Mutating a helical minibinder against a Burkholderiaceae lysis protein

A tyrosine stands out from a helix of the target, a Burkholderiaceae lysis protein, amid a long stretch of hydrophobic and charged side chains. The binder, 71 residues long, lays two helices along this stretch. Every structure and outcome here is computed, with each mutation's effect inferred from a modelled complex rather than measured.

Target sequence, possibly one domain of the protein: MTRTLIATAVAVACGALSAWSYTRNHYVAEIAGMTADQATAREKAEKIARELLEAEQKRGNALSDTLAKKETAITEKTQELANALSRLTTGRKCLDARVVRVLNDSSTGTATDNVRATTGTSDAADGPAATDTDVASWINHAKGQYEICRARLGALIDFEKGRVQ

Starting binder sequence: NKLEILEKHMKQLDKKLEKIDKKLKEVVELKENGGDDEETDEKVATIFEEAIELLEEIFNIFKKAIKIIMD

Backbone model:
Amino acid sequence: MTRTLIATAVAVACGALSAWSYTRNHYVAEIAGMTADQATAREKAEKIARELLEAEQKRGNALSDTLAKKETAITEKTQELANALSRLTTGRKCLDARVVRVLNDSSTGTATDNVRATTGTSDAADGPAATDTDVASWINHAKGQYEICRARLGALIDFEKGRVQ
Amino acid sequence: NKLEILEKHMKQLDKKLEKIDKKLKEVVELKENGGDDEETDEKVATIFEEAIELLEEIFNIFKKAIKIIMD
């Protein structure tokens, strides 16, 4: 009688342990599957994010390269025109001092507090009248700077348009 | 709509910059053909005054465009 009760108790305990182990193994396997699904989702999300970042970098690099080429072309054109103007102008008085003062006021658009911008160079003859050479040089330089500013602003606008899409 | 206004300003800048370029090339041509007489110098001075007015207009267009961007 005692042996039968012990054997029954052992069998019940083994059955309960087996059932509990089986159930726990299923939960562990389910948790591992969820973890693997999360890892796969992260890997896929990271791949997509990397591809988007690479696409934005490629687009930004292409815009930057185009801008650099435009700036180089503008600089070369500006220099060619500066050379032609300097060869052909005679240094004659072209504008009276009041017009020169207006030109100087216009050219100081940069913040130059106690440290002045060098747009009005001190090596120029600073007499009351500008020469045709001085005026031509100033106009060509200002045009060139505005062409560069226009190209940069255009690249910014083009970048923002591409980002909205 | 800010983008549309900016593009309109960019087109205006392009037109005015092209006009200045043409005026400087006209100066080169006048000096090559006409030399150093007073009539040529008066034409050149007029062209420079017109180019300076265009530069002032361009500066104002840049100011408008920058205000739109900063806003």

Each variant is made from, and compared with, the best design so far, called the working design. Residues numbered up to 71 are the binder's, and all higher numbers belong to the target.

1. The first variant changes L to Q at position 24, F to Y at 48 and A to D at 65. L24 rests against the target's L81, I139, N140 and K143, F48 lies among C94, D132, V135, A136 and I139, and A65 grazes L153. With these mutations, the binder is predicted to hold the target about as firmly, so the working design stays. Q24 trades hydrophobic contacts for hydrogen bonds to N140 and K143, which may compensate, and Y48 keeps most of the old ring's neighbours.

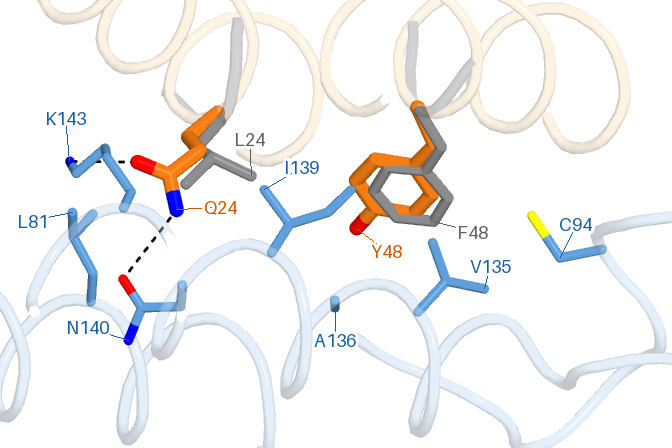
F to Y at 48 and L to Q at 24 (old side chains gray, new ones orange), with target residues including V135, I139, N140 and K143 in blue. Throughout, dashed lines are the polar contacts of just the one model drawn; the text goes by what most predictions agree on, which may be fewer bonds.

2. Next come M to H at position 10, D to G at 37 and E to D at 38. M10 spans the target's R150, L153 and I157, D37 brushes R92, and E38 has no lasting partner. Carrying these, the binder is essentially unchanged in predicted binding, and the working design stands. H10 covers methionine's patch and hydrogen-bonds to R150, while D38 pairs with R92.

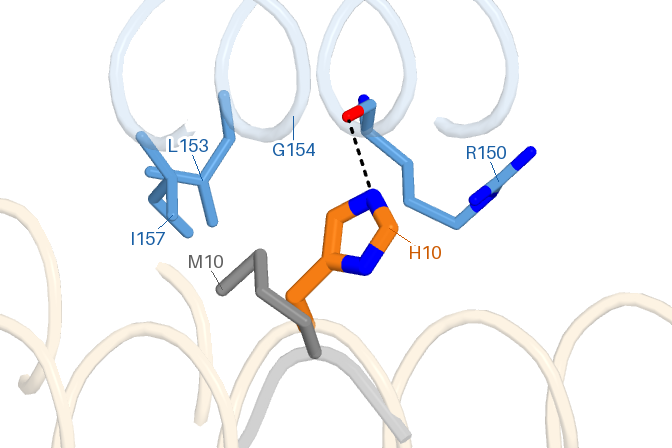
M to H at 10, with target R150, L153, G154 and I157.

3. This variant takes A to L at position 45, I to K at 58 and F to W at 62. A45 skims the target's C94, I58 leans on Y146, and F62 sits among Y146, C149, R150 and L153. Following these mutations, the modelled complex is far less stable, and they are dropped. The binder cannot be placed reliably, so no contacts explain the loss. A charge at 58 or excess bulk at 62 could be responsible.

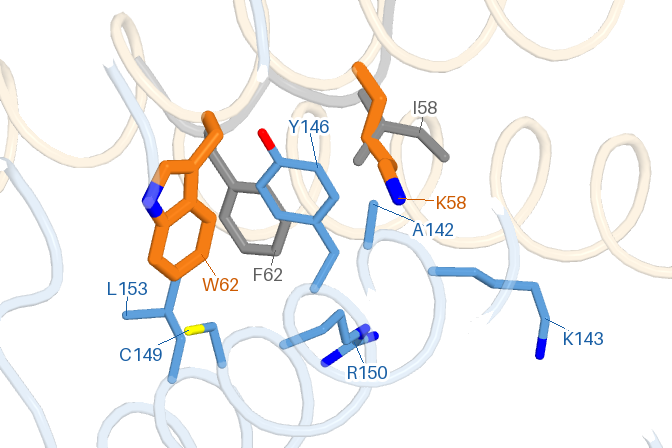
F to W at 62 and I to K at 58, with target Y146, C149, R150 and L153.

4. Here M goes to V at position 10, L to H at 24 and A to I at 45. M10 and L24 each touch several target residues, whereas A45 hardly reaches C94. For this variant, predicted affinity falls sharply, and it is discarded. I45 meets C94, but V10 keeps only L153, and H24 touches just L85 and N140. Thinner packing along the first helix is a plausible cause.

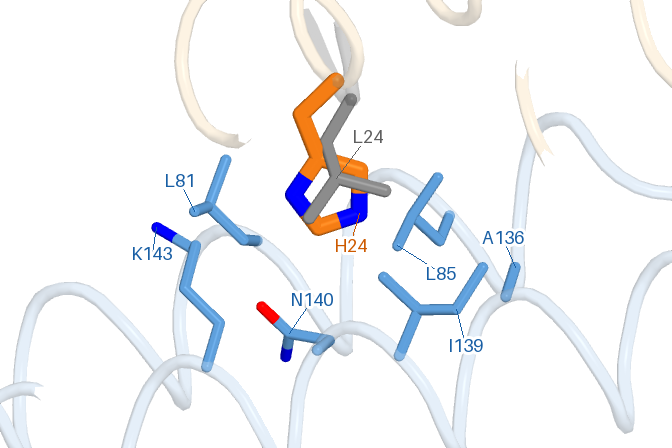
L to H at 24, with target L81, L85, I139 and N140.

5. The mutations are F to K at position 48, E to S at 56 and F to N at 59. F48 occupies the patch around the target's V135, E56 brushes V102 and S106, and F59 touches Y146. With them, the binder is expected to grip much less firmly, and none is kept. K48 forms a salt bridge with D132 but loses C94 and A136, and N59 hydrogen-bonds to Y146. An ion pair probably cannot repay the loss of a ring on this largely nonpolar surface.

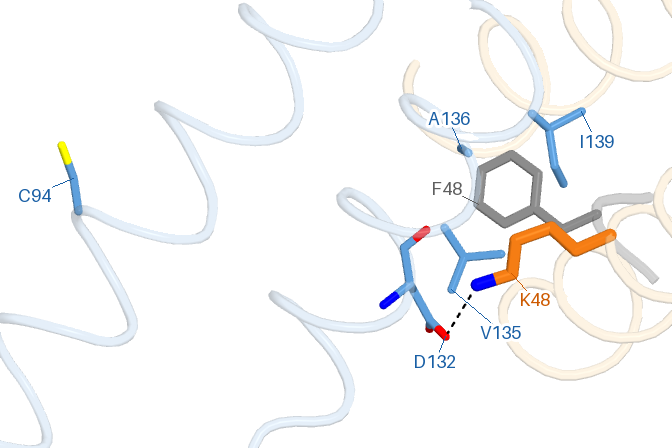
F to K at 48, with target C94, D132, V135, A136 and I139.

6. Now I becomes F at position 58, F becomes Y at 59 and A becomes V at 65. I58 and F59 both touch the target's Y146, and A65 lies near L153. Carrying these, the binder is about equal in predicted binding, and the working design remains. F58 keeps Y146 and V65 gains L153, perhaps offsetting the looser contact of Y59 and F62 with Y146.

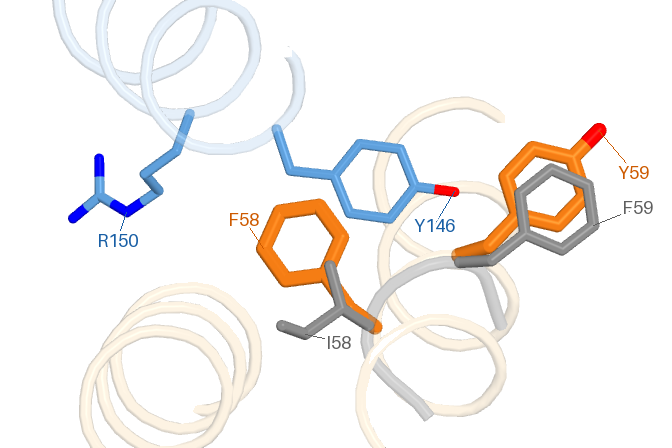
I to F at 58 and F to Y at 59, with target Y146 and R150.

7. This variant has L to K at position 24, E to D at 56 and I to L at 58. L24 lies between the target's L81 and K143, E56 is peripheral, and I58 meets Y146. The complex is computed to be much less stable, and the variant is set aside. No trustworthy arrangement emerges, though a lysine beside K143 might well be repelled.

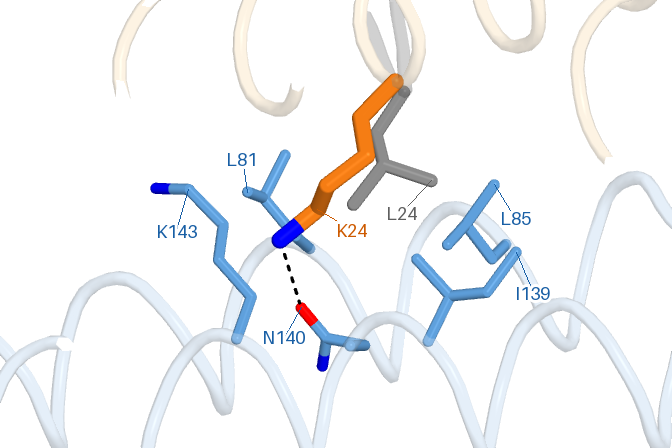
L to K at 24, with target L81, I139, N140 and K143.

8. Next are L to Y at position 13, V to F at 28 and F to M at 48. L13 touches the target's R150, V28 meets L85 and L88, and F48 reaches from C94 to I139. Predicted affinity falls, so the working design stays. Y13 hydrogen-bonds to the backbone of Y146 and F28 adds A84, but M48 loses C94. The new rings may displace their neighbours, since L17 lets go of R150 and L24 of L81.

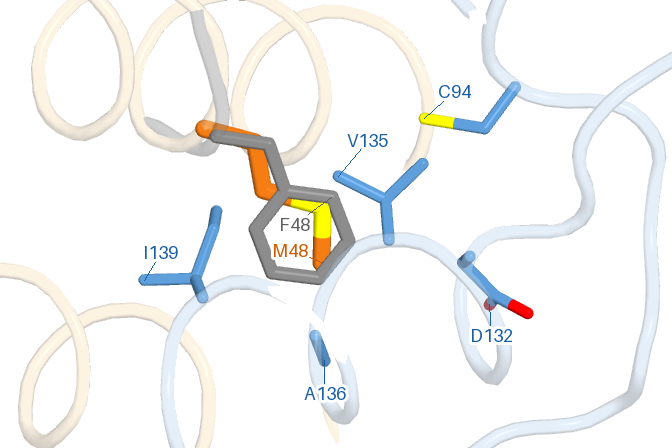
F to M at 48, with target C94, V135, A136 and I139.

9. Here L changes to F at position 13, D to W at 41 and L to V at 55. L13 lies along the target's R150, D41 pairs with R92, and L55 touches W138, I139, A142 and Y146. With these, the modelled binder holds on less firmly, and they are not retained. F13 keeps R150, W41 exchanges the salt bridge for packing against R92, K93 and C94, and V55 loses I139 and Y146. Added bulk and reduced reach could both contribute.

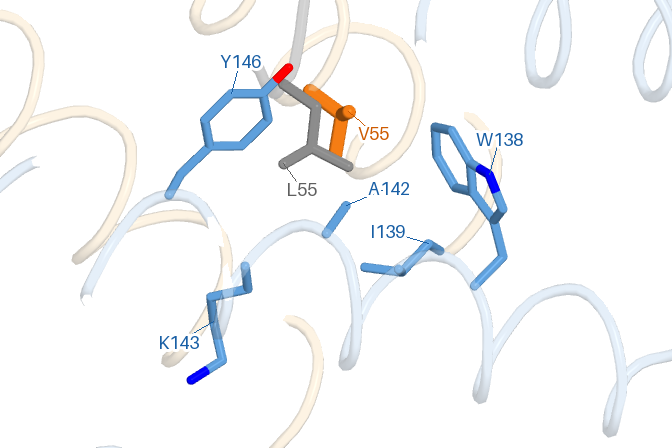
L to V at 55, with target W138, I139, A142 and Y146.

10. The mutations are L to V at position 13, K to M at 31 and F to I at 59. L13 touches the target's R150, K31 rests on L88 and pairs with D132, and F59 meets Y146. Predicted binding is about the same, as the working design continues. V13 and I59 keep their partners, and M31 lies against L88, T89 and D132, suggesting that packing can replace this salt bridge.

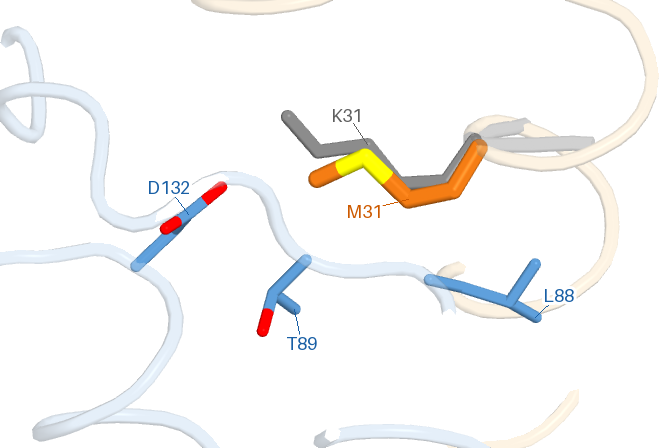
K to M at 31, with target L88, T89 and D132, and the old binder superimposed on the new pose.

11. This variant makes A to L at position 45, E to V at 49 and F to Y at 62. A45 and E49 skim the target's C94 and L95 respectively, while F62 nestles between Y146 and L153. Following these mutations, the modelled complex is about equally stable, and the working design holds. L45 and V49 make only glancing contacts, and Y62 adds hydrogen bonds to the backbone of Y146 and R150. L45 is tolerated here, so it probably does not explain variant 3 alone.

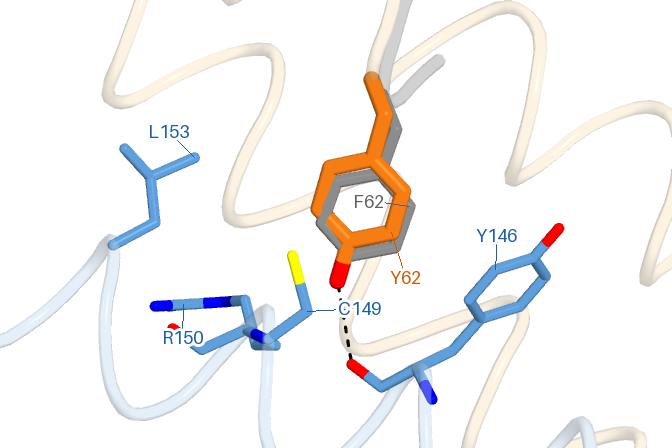
F to Y at 62, with target Y146, C149, R150 and L153.

12. Now I goes to D at position 20, V to M at 27 and E to T at 56. I20 lies against the target's K143, V27 grazes L85, and E56 brushes V102 and S106. For this variant, predicted affinity drops steeply, and it is abandoned. The binder's placement is too uncertain to show why, although aspartate offers less nonpolar surface than isoleucine and suits helices poorly.

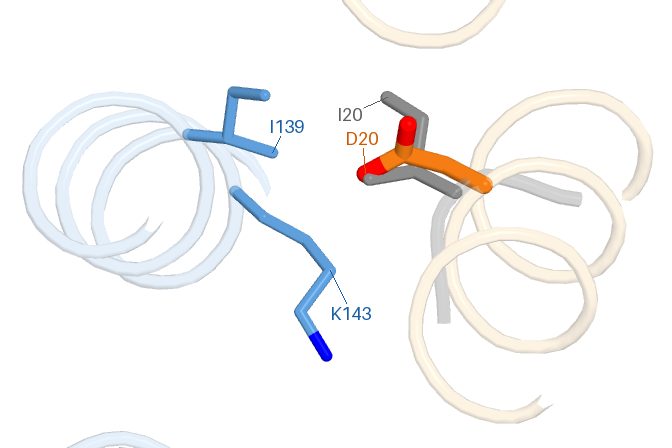
I to D at 20, with target I139 and K143.

13. Next come L to Q at position 24, L to W at 55 and I to W at 58. L24 and L55 both contact the target's I139, and L55 and I58 share Y146. With these, the binder is predicted to hold far less firmly, and all are dropped. There is no dependable structure to inspect. Because variant 1 tolerates Q24, crowding by the tryptophans is the likelier cause.

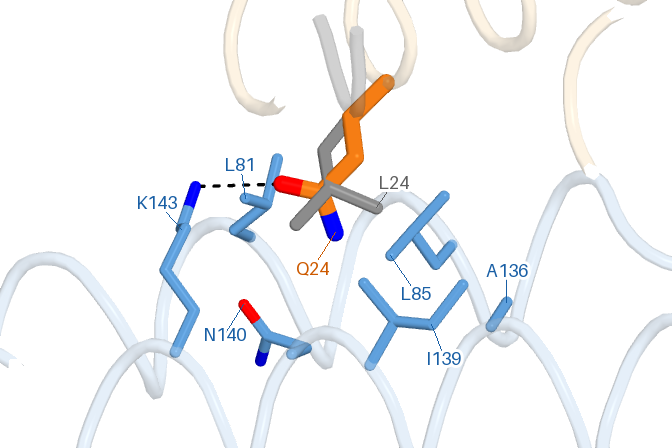
L to Q at 24, with target L81, I139, N140 and K143.

14. This variant has E to P at position 7, D to E at 36 and I to V at 52. E7 pairs with the target's K161, D36 in the binder's loop engages R92, and I52 touches L103 and I139. Carrying these, the binder is virtually unchanged in predicted binding, and the working design stays. E36 preserves the links to R92, and V52 swaps L103 for V102. P7 loses its salt bridge, which therefore seems dispensable.

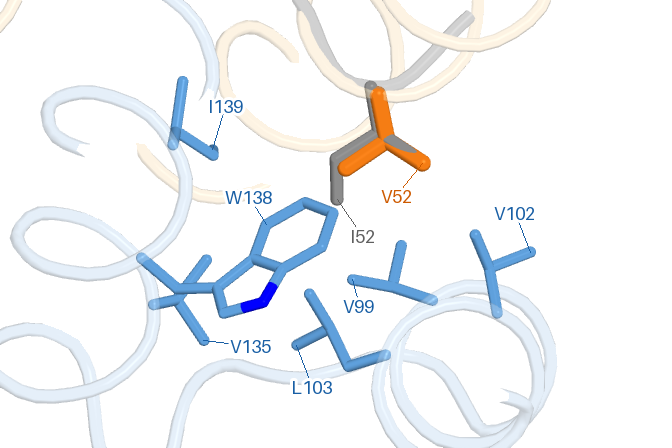
I to V at 52, with target V102, L103 and I139.

15. Here D becomes N at position 36, E becomes T at 49 and L becomes V at 55. D36 holds the target's R92 by a salt bridge and a backbone hydrogen bond, E49 grazes L95, and L55 sits between W138 and Y146. The complex is computed to be about as stable, so nothing is adopted. N36 keeps the backbone bond without the charge. V55 retains Y146 this time, suggesting that its fit depends on the accompanying mutations.

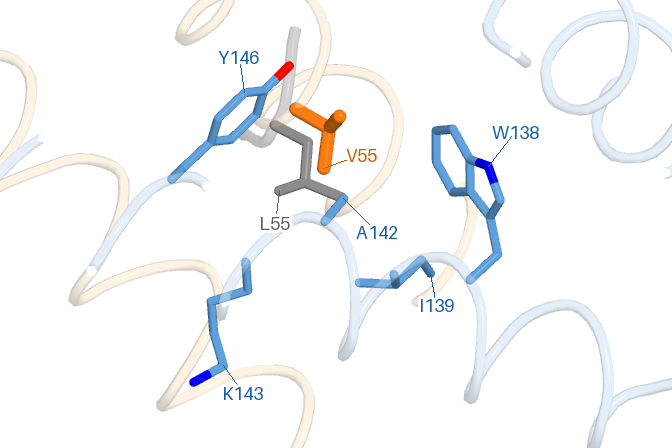
L to V at 55, with target W138, I139, A142 and Y146.

16. The mutations are L to I at position 13, D to L at 21 and E to R at 56. L13 touches the target's R150, D21 pairs with K143 but sits near the like-charged E147, and E56 is peripheral. Predicted affinity stays level, and the working design remains. I13 keeps R150, and R56 only skims S106. L21 rests against K143, perhaps balancing a lost attraction against a relieved repulsion.

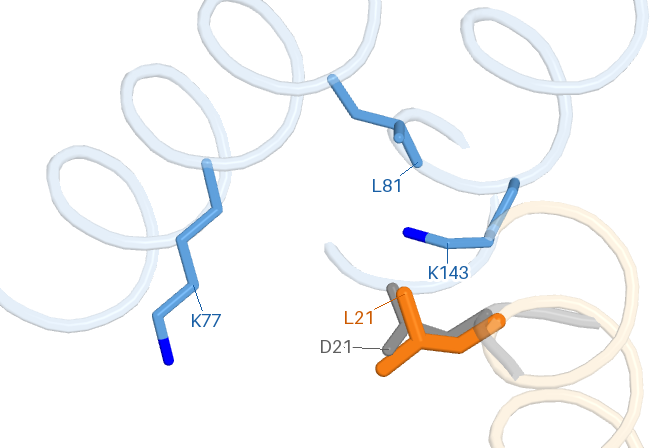
D to L at 21, with target K77, L81 and K143.

17. This variant takes E to Y at position 32, D to M at 41 and A to S at 45. E32 touches the target's L88, D41 pairs with R92, and A45 skims C94. With these, the binder is predicted to hold the target more firmly, and this becomes the working design. Y32 keeps L88, M41 lies against R92 and D132, and S45 brushes L95, while D36 gains a hydrogen bond to T90. Methionine may suit a spot between opposite charges, though no mutation can take sole credit.

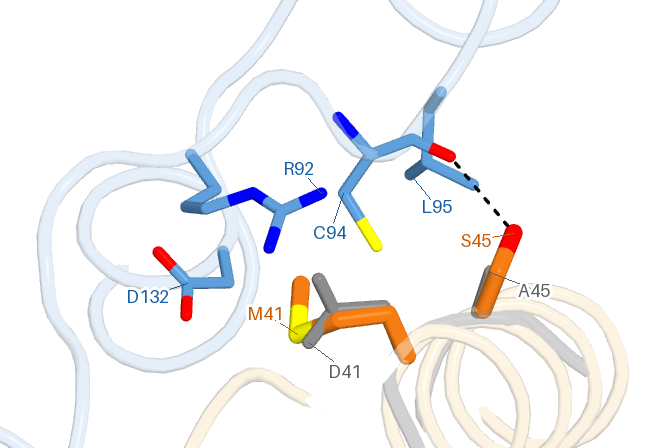
D to M at 41 and A to S at 45, with target R92, C94, L95 and D132.

18. Next are D to E at position 21, K to Y at 31 and F to H at 59. In the working design, D21 pairs with the target's K77 and K143, K31 touches L88 and pairs with D132, and F59 only grazes Y146. Carrying these, the binder is improved in predicted binding, and all are carried forward. E21 lies against both lysines and pairs with K77. Y31 covers L88 and T89 while hydrogen-bonding to D132, and H59 hydrogen-bonds to Y146. Rings with polar groups may suit these mixed surfaces, although their separate effects are unknown.

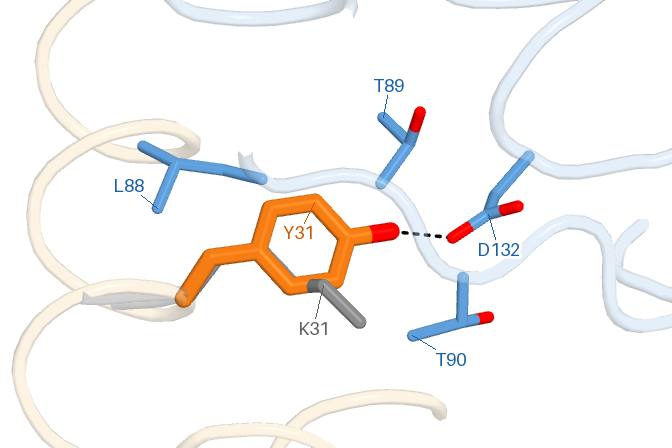
K to Y at 31, with target L88, T89, T90 and D132.

19. Here M goes to E at position 10, D to M at 36 and F to W at 48. M10 spans the target's R150, L153 and I157, D36 engages R92, and F48 covers the patch around V135. Following these mutations, the modelled complex is less stable, and the working design stays. E10 pairs with R150 but loses L153, M36 leaves R92 for T90, and W48 loses C94 and D132. These losses probably outweigh the new salt bridge.

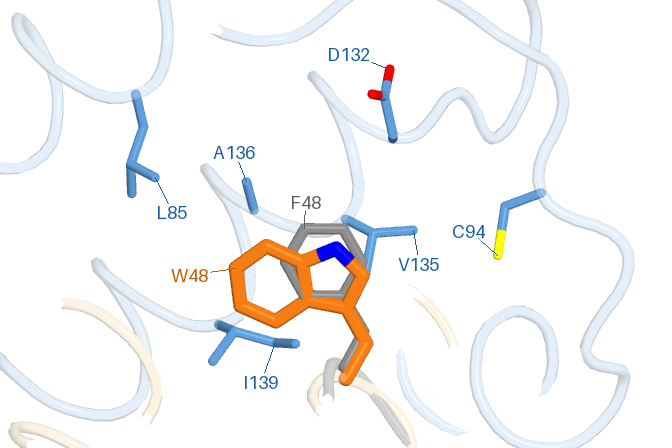
F to W at 48, with target C94, D132, V135, A136 and I139.

The best design is variant 18, which includes the mutations of variant 17 and has E21, Y31, Y32, M41, S45 and H59. It is predicted to bind better than the start, with a confidently modelled interface in which S45 hydrogen-bonds to the target's C94 backbone.

Final binder sequence: NKLEILEKHMKQLDKKLEKIEKKLKEVVELYYNGGDDEETMEKVSTIFEEAIELLEEIHNIFKKAIKIIMD

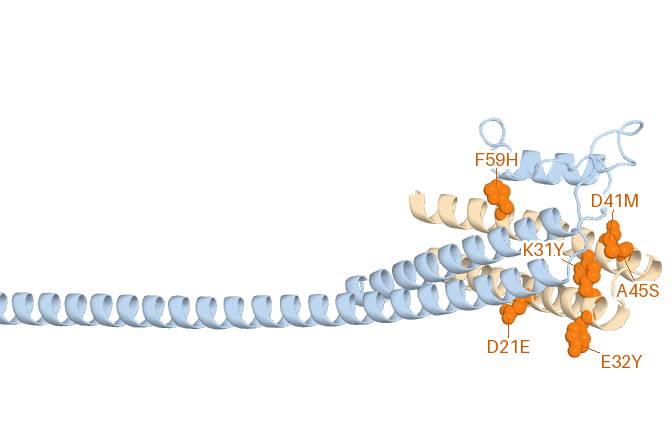
The whole final complex, with the target pale blue, the binder pale orange and the side chains that differ from the start as orange spheres.

Since mutations always arrive together, advice about single positions is inference. The predictions favor a well-fitted hydrophobic core, with binder positions 24, 48, 52 and 55 around the target's I139, and 10, 17, 58 and 62 along the stretch from Y146 to I157. They accept phenylalanine or tyrosine at 48 and 62, methionine or histidine at 10, leucine or glutamine at 24, aliphatic residues at 13, 52 and 55, and isoleucine or phenylalanine at 58.

The predicted gains come around this core, with methionine at 41 beside R92, serine at 45, tyrosines at 31 and 32, glutamate at 21 near K77, and histidine at 59 beside Y146. A polar residue at 36 preserves the backbone bond to R92, while several individual salt bridges appear replaceable. The predictions disfavor variants that put charges in place of core hydrophobic residues, tryptophan at 41, 48, 55, 58 or 62, or aromatic rings at 13.